Our target was a DUF3006 domain-containing protein: MKSYMTIDRIEGKFAICELEFISTEQSAEVDYWERDTEMIDVPTAMLKDPEQGDVFMVEHEKETLYRIYGKDNEEKRRRIEALKAIMG

The starting nanobody, numbered sequentially along its chain, was: EVQLVESGGGLVQAGGSLRLSCAASGFTLSDYWTTWYRQAPGKEREWVAAISRSGRLVYADSVKGRFTISRDNSKNTVYLQMNSLKPEDTAVYYCNVLAGPGAETDDEYWGQGTQVTVSS

Co-folded model of the target and the binder:
């Protein structure tokens, strides 16, 4: 499935990522805090300029990544705005 | 002591297959991320496939469905099965190992590479 993967933090040569188990098409119907996720490590060499908070689109089955797309800055912006709305 | 030795490269016609091996000595491969990289003449080295310490797989878009990475822990060896080869797969293929997060060292090792040439 195609899903979002967000970078929680960078540790040395690895990005510690939160991999979502809901498709990008279904993600608008489920709040970010209710999504099923798993933490995985991904070498930073496989990501373009990864930073904490970045959102990547990936293709996966379970925890196996079959494809890593580039950053999705529009989705990152949407998530930041959604978080601000619930903190307000 | 610590060595990575790639083998299995060669000349093959387009549509053909090759199986690369990365044999490790001096350390246990399953404690490391193992990544196959390739470098074509005049291009930068790029990753193509990787296997994590726990066996999680990652593939580059350009090789998905054609290449398969696997690990045989009893032989301390990682393999890259390359099917449906294309001329654009022509490159020197390198094996890389990288210590995972939380390791006390940032150990990284490279093999010397094995040439793959795909003729049209």

Every structure and outcome here came from computation, and none from measurement.

In the first design, incorporating Leu57Ala/Gly100Ser/Asp106Trp into the nanobody was predicted to reduce affinity. Binder Leu57, in CDR2, had rested against target Thr64 and made a backbone hydrogen bond with target Leu65, while the two CDR3 residues only grazed the surface. Alanine may have given up useful packing, but the variant could not be placed reliably, so the cause stayed open. The starting sequence remained the working design.

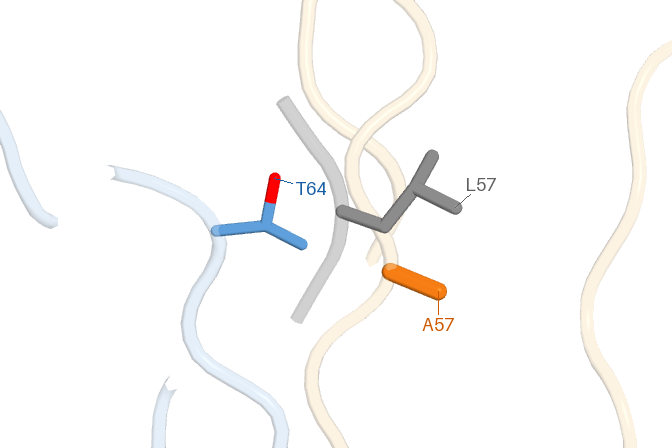
Leu57Ala is shown beside target Thr64, with the old side chain gray, the new one orange and the target blue. The close-ups each come from a single predicted structure, whose polar contacts are dashed; only those that persist from model to model count as bonds in the text.

Taken as a set, Leu57Ile/Leu98Phe/Pro101Val appeared to disfavor predicted binding strongly, and was dropped. Besides position 57, it altered the part of CDR3 where Leu98 had lain against target Lys13 and Phe14, and Pro101 against target Phe14, Ile16 and Asp41. All the replacements were hydrophobic, so shape may have mattered, though no dependable complex emerged to show how.

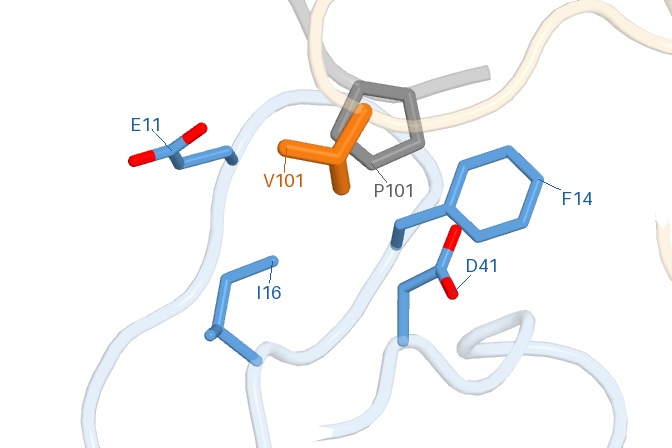
Pro101Val is shown with target Glu11, Phe14, Ile16 and Asp41.

Against the working design, Arg53Tyr/Val58Ile likely won on predicted binding. In CDR2, Arg53 had scarcely reached target Asp41, whereas tyrosine hydrogen-bonded to it. Ile58 kept valine's contacts with target Met46, Leu65 and Ile68, bringing an extra carbon to that hydrophobic patch. Either change could have outweighed binder Trp33 losing touch with target Val42 and Met46. This became the working design.

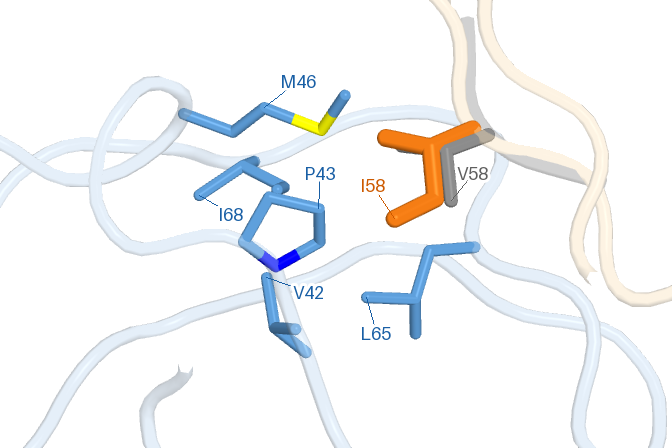
Val58Ile is shown among target Val42, Pro43, Met46, Leu65 and Ile68.

The Trp33Phe/Thr34Ile/Arg56Lys variant looked like a better binder in the prediction. In CDR1, Phe33 still met target Phe14 and Pro43 but lacked tryptophan's hydrogen bond to Asp41, and position 34 had no lasting contact before or after. Binder Lys56 stayed against target Ile40 and Glu63, giving up arginine's salt bridge to Asp41 and hydrogen-bonding to the backbone of Met39 instead of Glu63. Binder Trp47, Tyr53 and Ile58 all gained packing, which suggested a better overall fit. All three substitutions were carried forward.

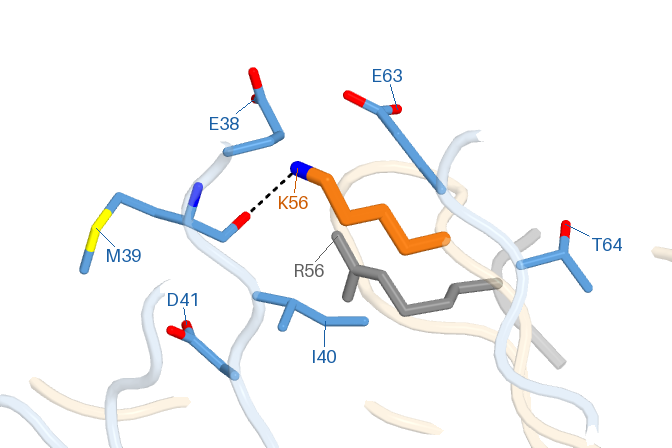
Arg56Lys is shown with target Glu38, Met39, Ile40, Asp41 and Glu63.

Incorporating Ala50Tyr/Ser54Asp/Glu108Asp was predicted to boost affinity. In CDR2, Ala50 had only brushed target Met46, but tyrosine reached across to lie against Pro43 and Met46 and hydrogen-bond to the backbone of Asp41. Binder position 54 stayed out of steady contact, and Asp108 preserved the salt bridge to target Lys13. Although some packing was lost elsewhere, filling the space at position 50 seemed the likeliest explanation, without being tested alone. This became the working design.

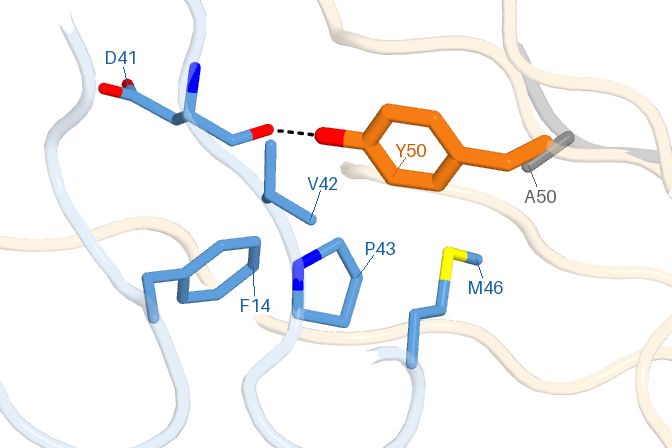
Ala50Tyr is shown with target Phe14, Asp41, Pro43 and Met46.

Taken together, Tyr50Leu/Pro101Glu appeared to disfavor predicted binding heavily, and neither was kept. Leucine could not supply Tyr50's side-chain hydrogen bond. Binder Pro101 had sat against target Glu11, Phe14, Ile16 and Asp41, where glutamate might be repelled by the acidic residues. With no trustworthy arrangement for the variant, both explanations remained inferences.

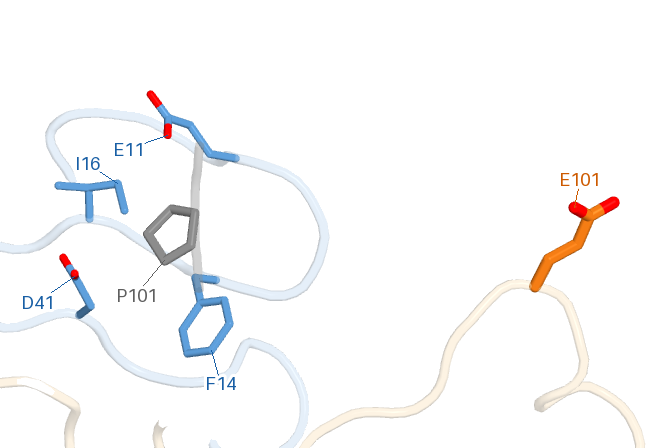
Pro101Glu, overlaid on the earlier pose, is shown with target Glu11, Phe14, Ile16 and Asp41.

Against the working design, Tyr59Ile/Gly100Ser likely lost on computed binding and was set aside. Binder Ile59 kept the backbone hydrogen bond to target Leu65 and the contact with Tyr66, but no longer covered Thr64. Ser100 found no stable partner. Binder Asp61 gained a backbone bond to target Tyr66 but came near the like-charged target Glu59. That repulsion, or the missing ring, may have contributed.

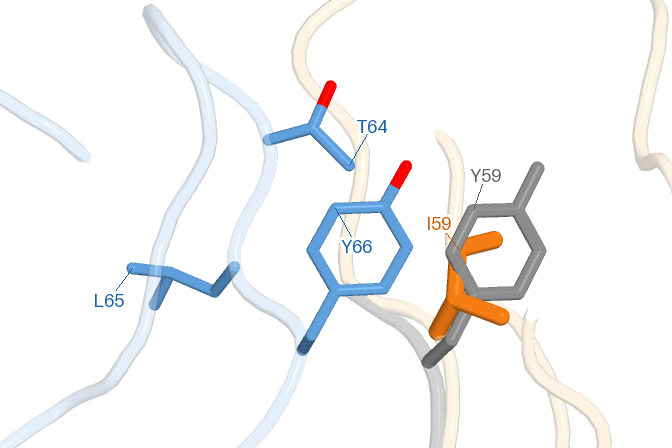
Tyr59Ile is shown beside target Thr64, Leu65 and Tyr66.

The Tyr50Lys/Ile58Leu variant looked like a far worse binder in the prediction and was discarded. Binder Tyr50 and Ile58 had together covered target Ile40, Val42, Pro43, Met46 and Leu65. Lysine would bring a charge to this nonpolar surface, and leucine would branch differently from isoleucine. The modelled complex was too uncertain to tell which mattered.

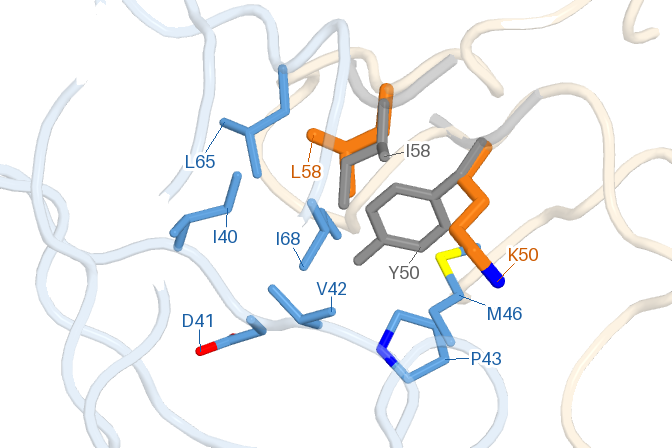
Tyr50Lys/Ile58Leu, overlaid on the earlier pose, is shown with target Ile40, Val42, Pro43, Met46 and Leu65.

Incorporating Lys56Leu/Leu57Ile/Ile58Thr was predicted to reduce affinity sharply. In the working design, Lys56 formed a salt bridge with target Glu38 and bonded to the Met39 backbone, whereas leucine merely leaned on Thr64. Binder Ile57 hardly reached that threonine, and Thr58 exchanged its hydrophobic contacts for a hydrogen bond to the backbone of target Leu65. The nanobody shifted and Tyr50 lost its hydrogen bond, suggesting that this stretch helped position the whole binder. The working design stood.

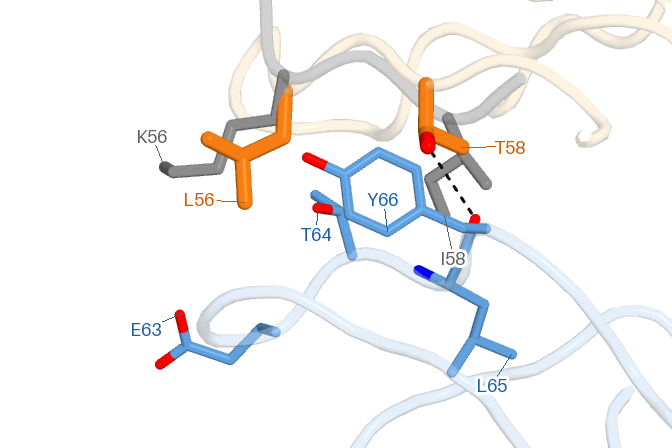
Lys56Leu/Ile58Thr is shown with target Glu63 through Tyr66, the old binder overlaid on the new pose.

As a pair, Tyr59Pro/Leu98Ile appeared to disfavor modelled binding greatly, and was rejected. Proline has no amide hydrogen and restricts the backbone, which probably explained why position 59 lost its bond to target Leu65. Binder Ile98 added target Lys13 and Pro43 to its contact with Phe14, but the nanobody moved, and its Tyr50 let go of target Asp41 and Pro43.

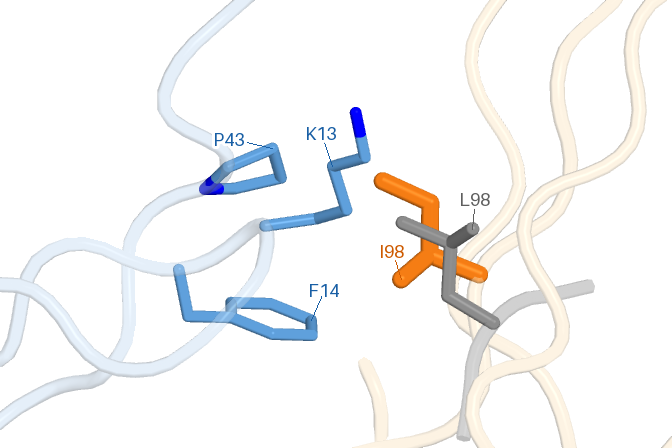
Leu98Ile is shown with target Lys13, Phe14 and Pro43.

Against the working design, Lys56Tyr/Tyr59Phe/Leu98Phe likely lost on predicted binding by a wide margin. Binder Tyr56 still lay against target Ile40 and Glu63, but without lysine's links to Glu38 and Met39. Binder Phe59 kept its backbone bond while losing target Tyr66, and Phe98 met target Phe14 as leucine had. The missing polar interactions at position 56 were a plausible cause, though not an isolated one. Nothing was carried forward.

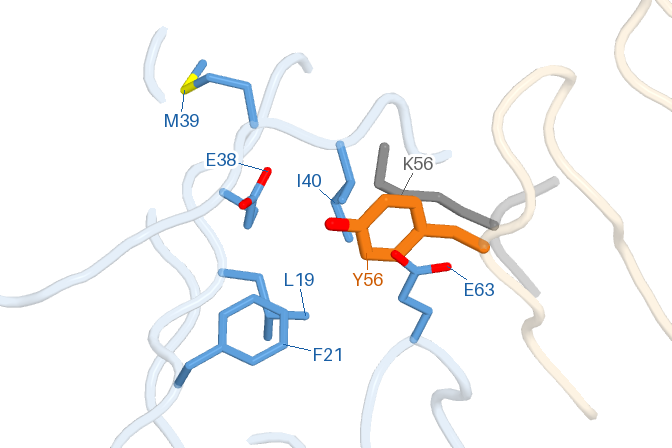
Lys56Tyr is shown with target Glu38, Met39, Ile40 and Glu63.

The Phe33Met/Gly100Ile/Asp108Glu variant looked like neither a better nor a worse binder in the model. Binder Met33 maintained contact with target Phe14 and added Asp41, Ile100 made no lasting contact, and Glu108 retained the salt bridge to target Lys13. The replacements seemed to do much the same jobs, and the working design was unchanged.

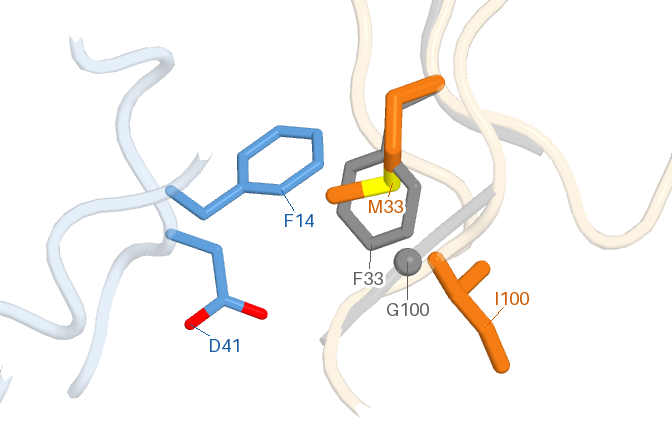
Phe33Met/Gly100Ile is shown with target Phe14 and Asp41.

Incorporating Phe33Ser/Tyr59Ile/Pro101Asn was predicted to lower affinity, so it went no further. Binder Ser33 still touched target Phe14, although with a much smaller side chain. Ile59 again lost target Thr64, and binder Asp61 again approached target Glu59. Asn101 only skimmed the patch that proline had occupied. Reduced nonpolar packing could have accounted for the decline.

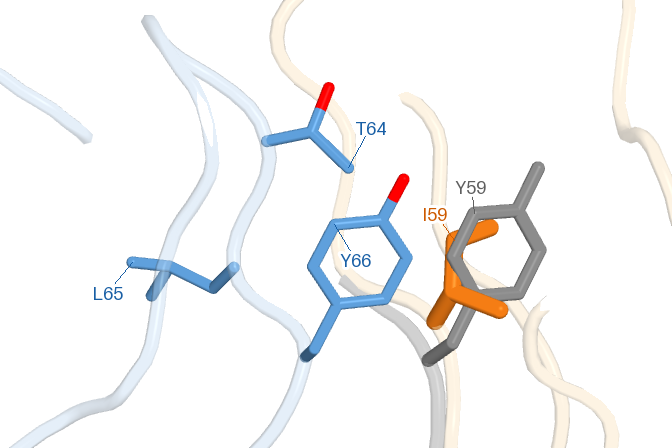
Tyr59Ile is shown with target Thr64, Leu65 and Tyr66.

Taken as a group, Phe33Tyr/Thr35Pro/Tyr50Ile appeared to disfavor predicted binding severely, and was not adopted. Binder Phe33 had contacted target Phe14, while Thr35 and Tyr50 had both met target Met46. Isoleucine lacked tyrosine's reach and hydroxyl, and proline might have distorted the binder's strand at position 35. No reliable docking was available to check either idea.

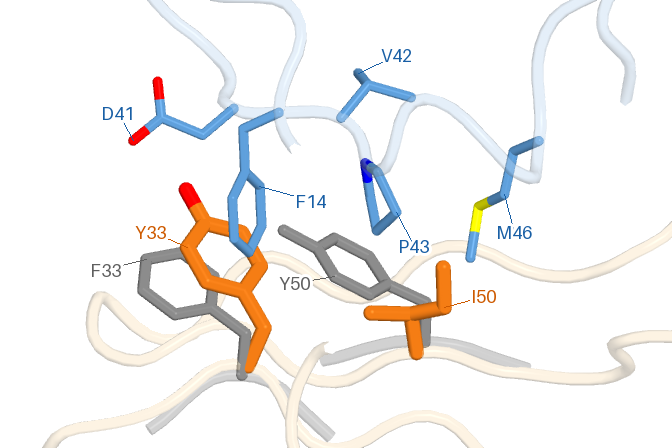
Phe33Tyr/Tyr50Ile, overlaid on the earlier pose, is shown with target Phe14, Asp41, Pro43 and Met46.

Against the working design, Tyr50Asn/Tyr59Ser/Gly100Val likely lost heavily on computed binding, and was dropped. Small polar groups replaced the binder rings that had covered target Pro43, Met46, Thr64 and Tyr66, while valine replaced a glycine at the fringe. Losing the rings seemed the likelier cause, but the variant's position on the target was unresolved.

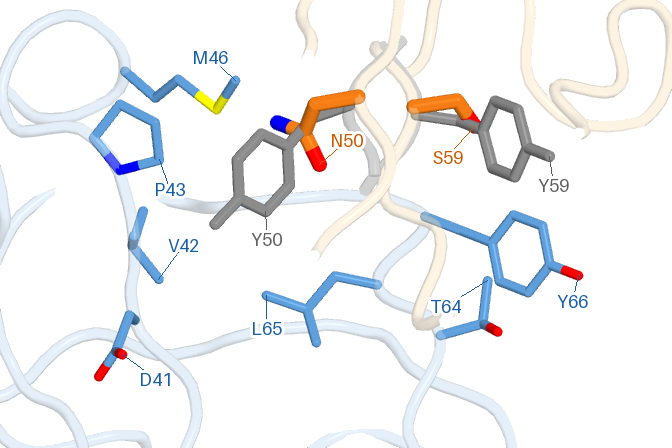
Tyr50Asn/Tyr59Ser, overlaid on the earlier pose, is shown with target Asp41, Pro43, Met46, Thr64 and Tyr66.

The Phe33Trp/Tyr50Ala/Ile58Thr variant looked like a much weaker binder in the prediction. Binder Trp33 reached target Asp41 and Pro43 as well as Phe14, but Ala50 made no steady contact, and Thr58 retained only target Leu65. Gains around the edge apparently could not make up for uncovering the hydrophobic center. The working design stayed in place.

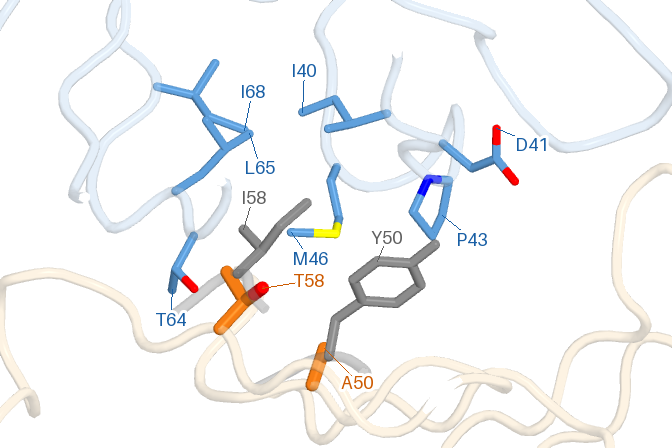
Tyr50Ala/Ile58Thr is shown with target Ile40, Asp41, Pro43, Met46 and Leu65.

Incorporating Ala99Leu/Asp108Ser was predicted to leave affinity about the same, and it was not retained. Binder Ala99 had grazed target Phe14, and leucine found no regular partner. Ser108 gave up the salt bridge to target Lys13, while binder Asp106 settled against that lysine and Leu98 gained target Pro43. Either the bridge was worth little or the new contacts compensated.

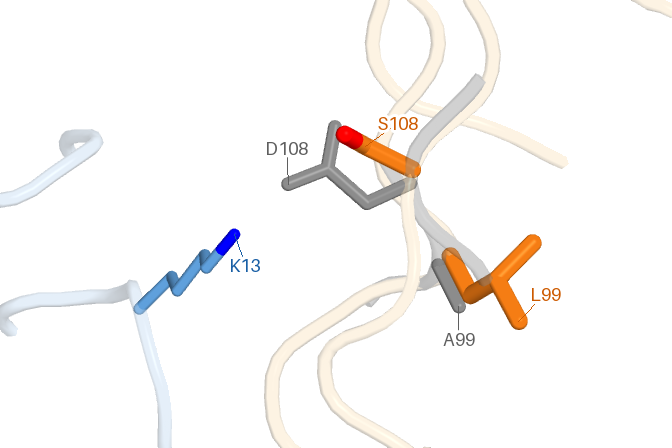
Ala99Leu/Asp108Ser is shown with target Lys13.

The best design overall was therefore the fifth, carrying Trp33Phe/Thr34Ile/Ala50Tyr/Arg53Tyr/Ser54Asp/Arg56Lys/Val58Ile/Glu108Asp. It was predicted to bind far better than the start, with a confidently modelled interface, and its sequence was: EVQLVESGGGLVQAGGSLRLSCAASGFTLSDYFITWYRQAPGKEREWVAYISYDGKLIYADSVKGRFTISRDNSKNTVYLQMNSLKPEDTAVYYCNVLAGPGAETDDDYWGQGTQVTVSS

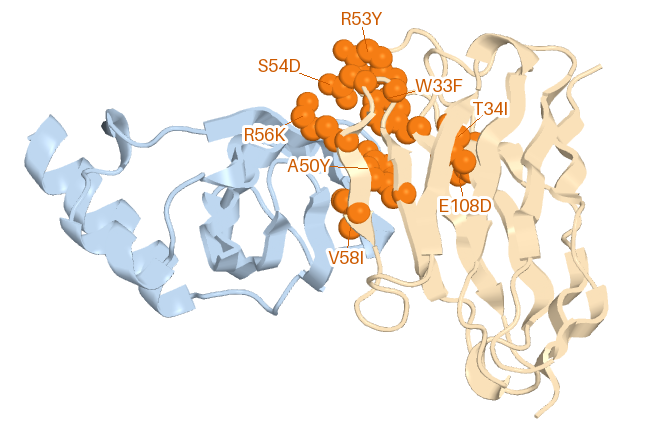
The final complex is shown with the target pale blue, the binder pale orange and the substituted side chains as orange spheres.

What the predictions favored against this target was an interface built around the binder's CDR2. They preferred tyrosine at 50, covering target Pro43 and Met46 and bonding to the Asp41 backbone, and isoleucine at 58, against target Ile40, Val42, Met46 and Leu65. Lysine suited position 56, its charged tip meeting target Glu38 and the Met39 backbone. Binder Leu57 and Tyr59 supplied backbone pairing with target Leu65 and packing along that strand. Outside CDR2, the predictions favored nonpolar binder residues around target Phe14: Leu98, Pro101 and Phe33, with methionine apparently tolerated at 33. Binder positions 99, 100 and 108 seemed more forgiving.

The designs predicted to lose most included those that replaced Tyr50, put threonine at 58, removed the charge at 56, introduced proline at 35 or 59, or brought an acid to 101. Those substitutions always came with others, so they marked things to avoid without proving any single cause.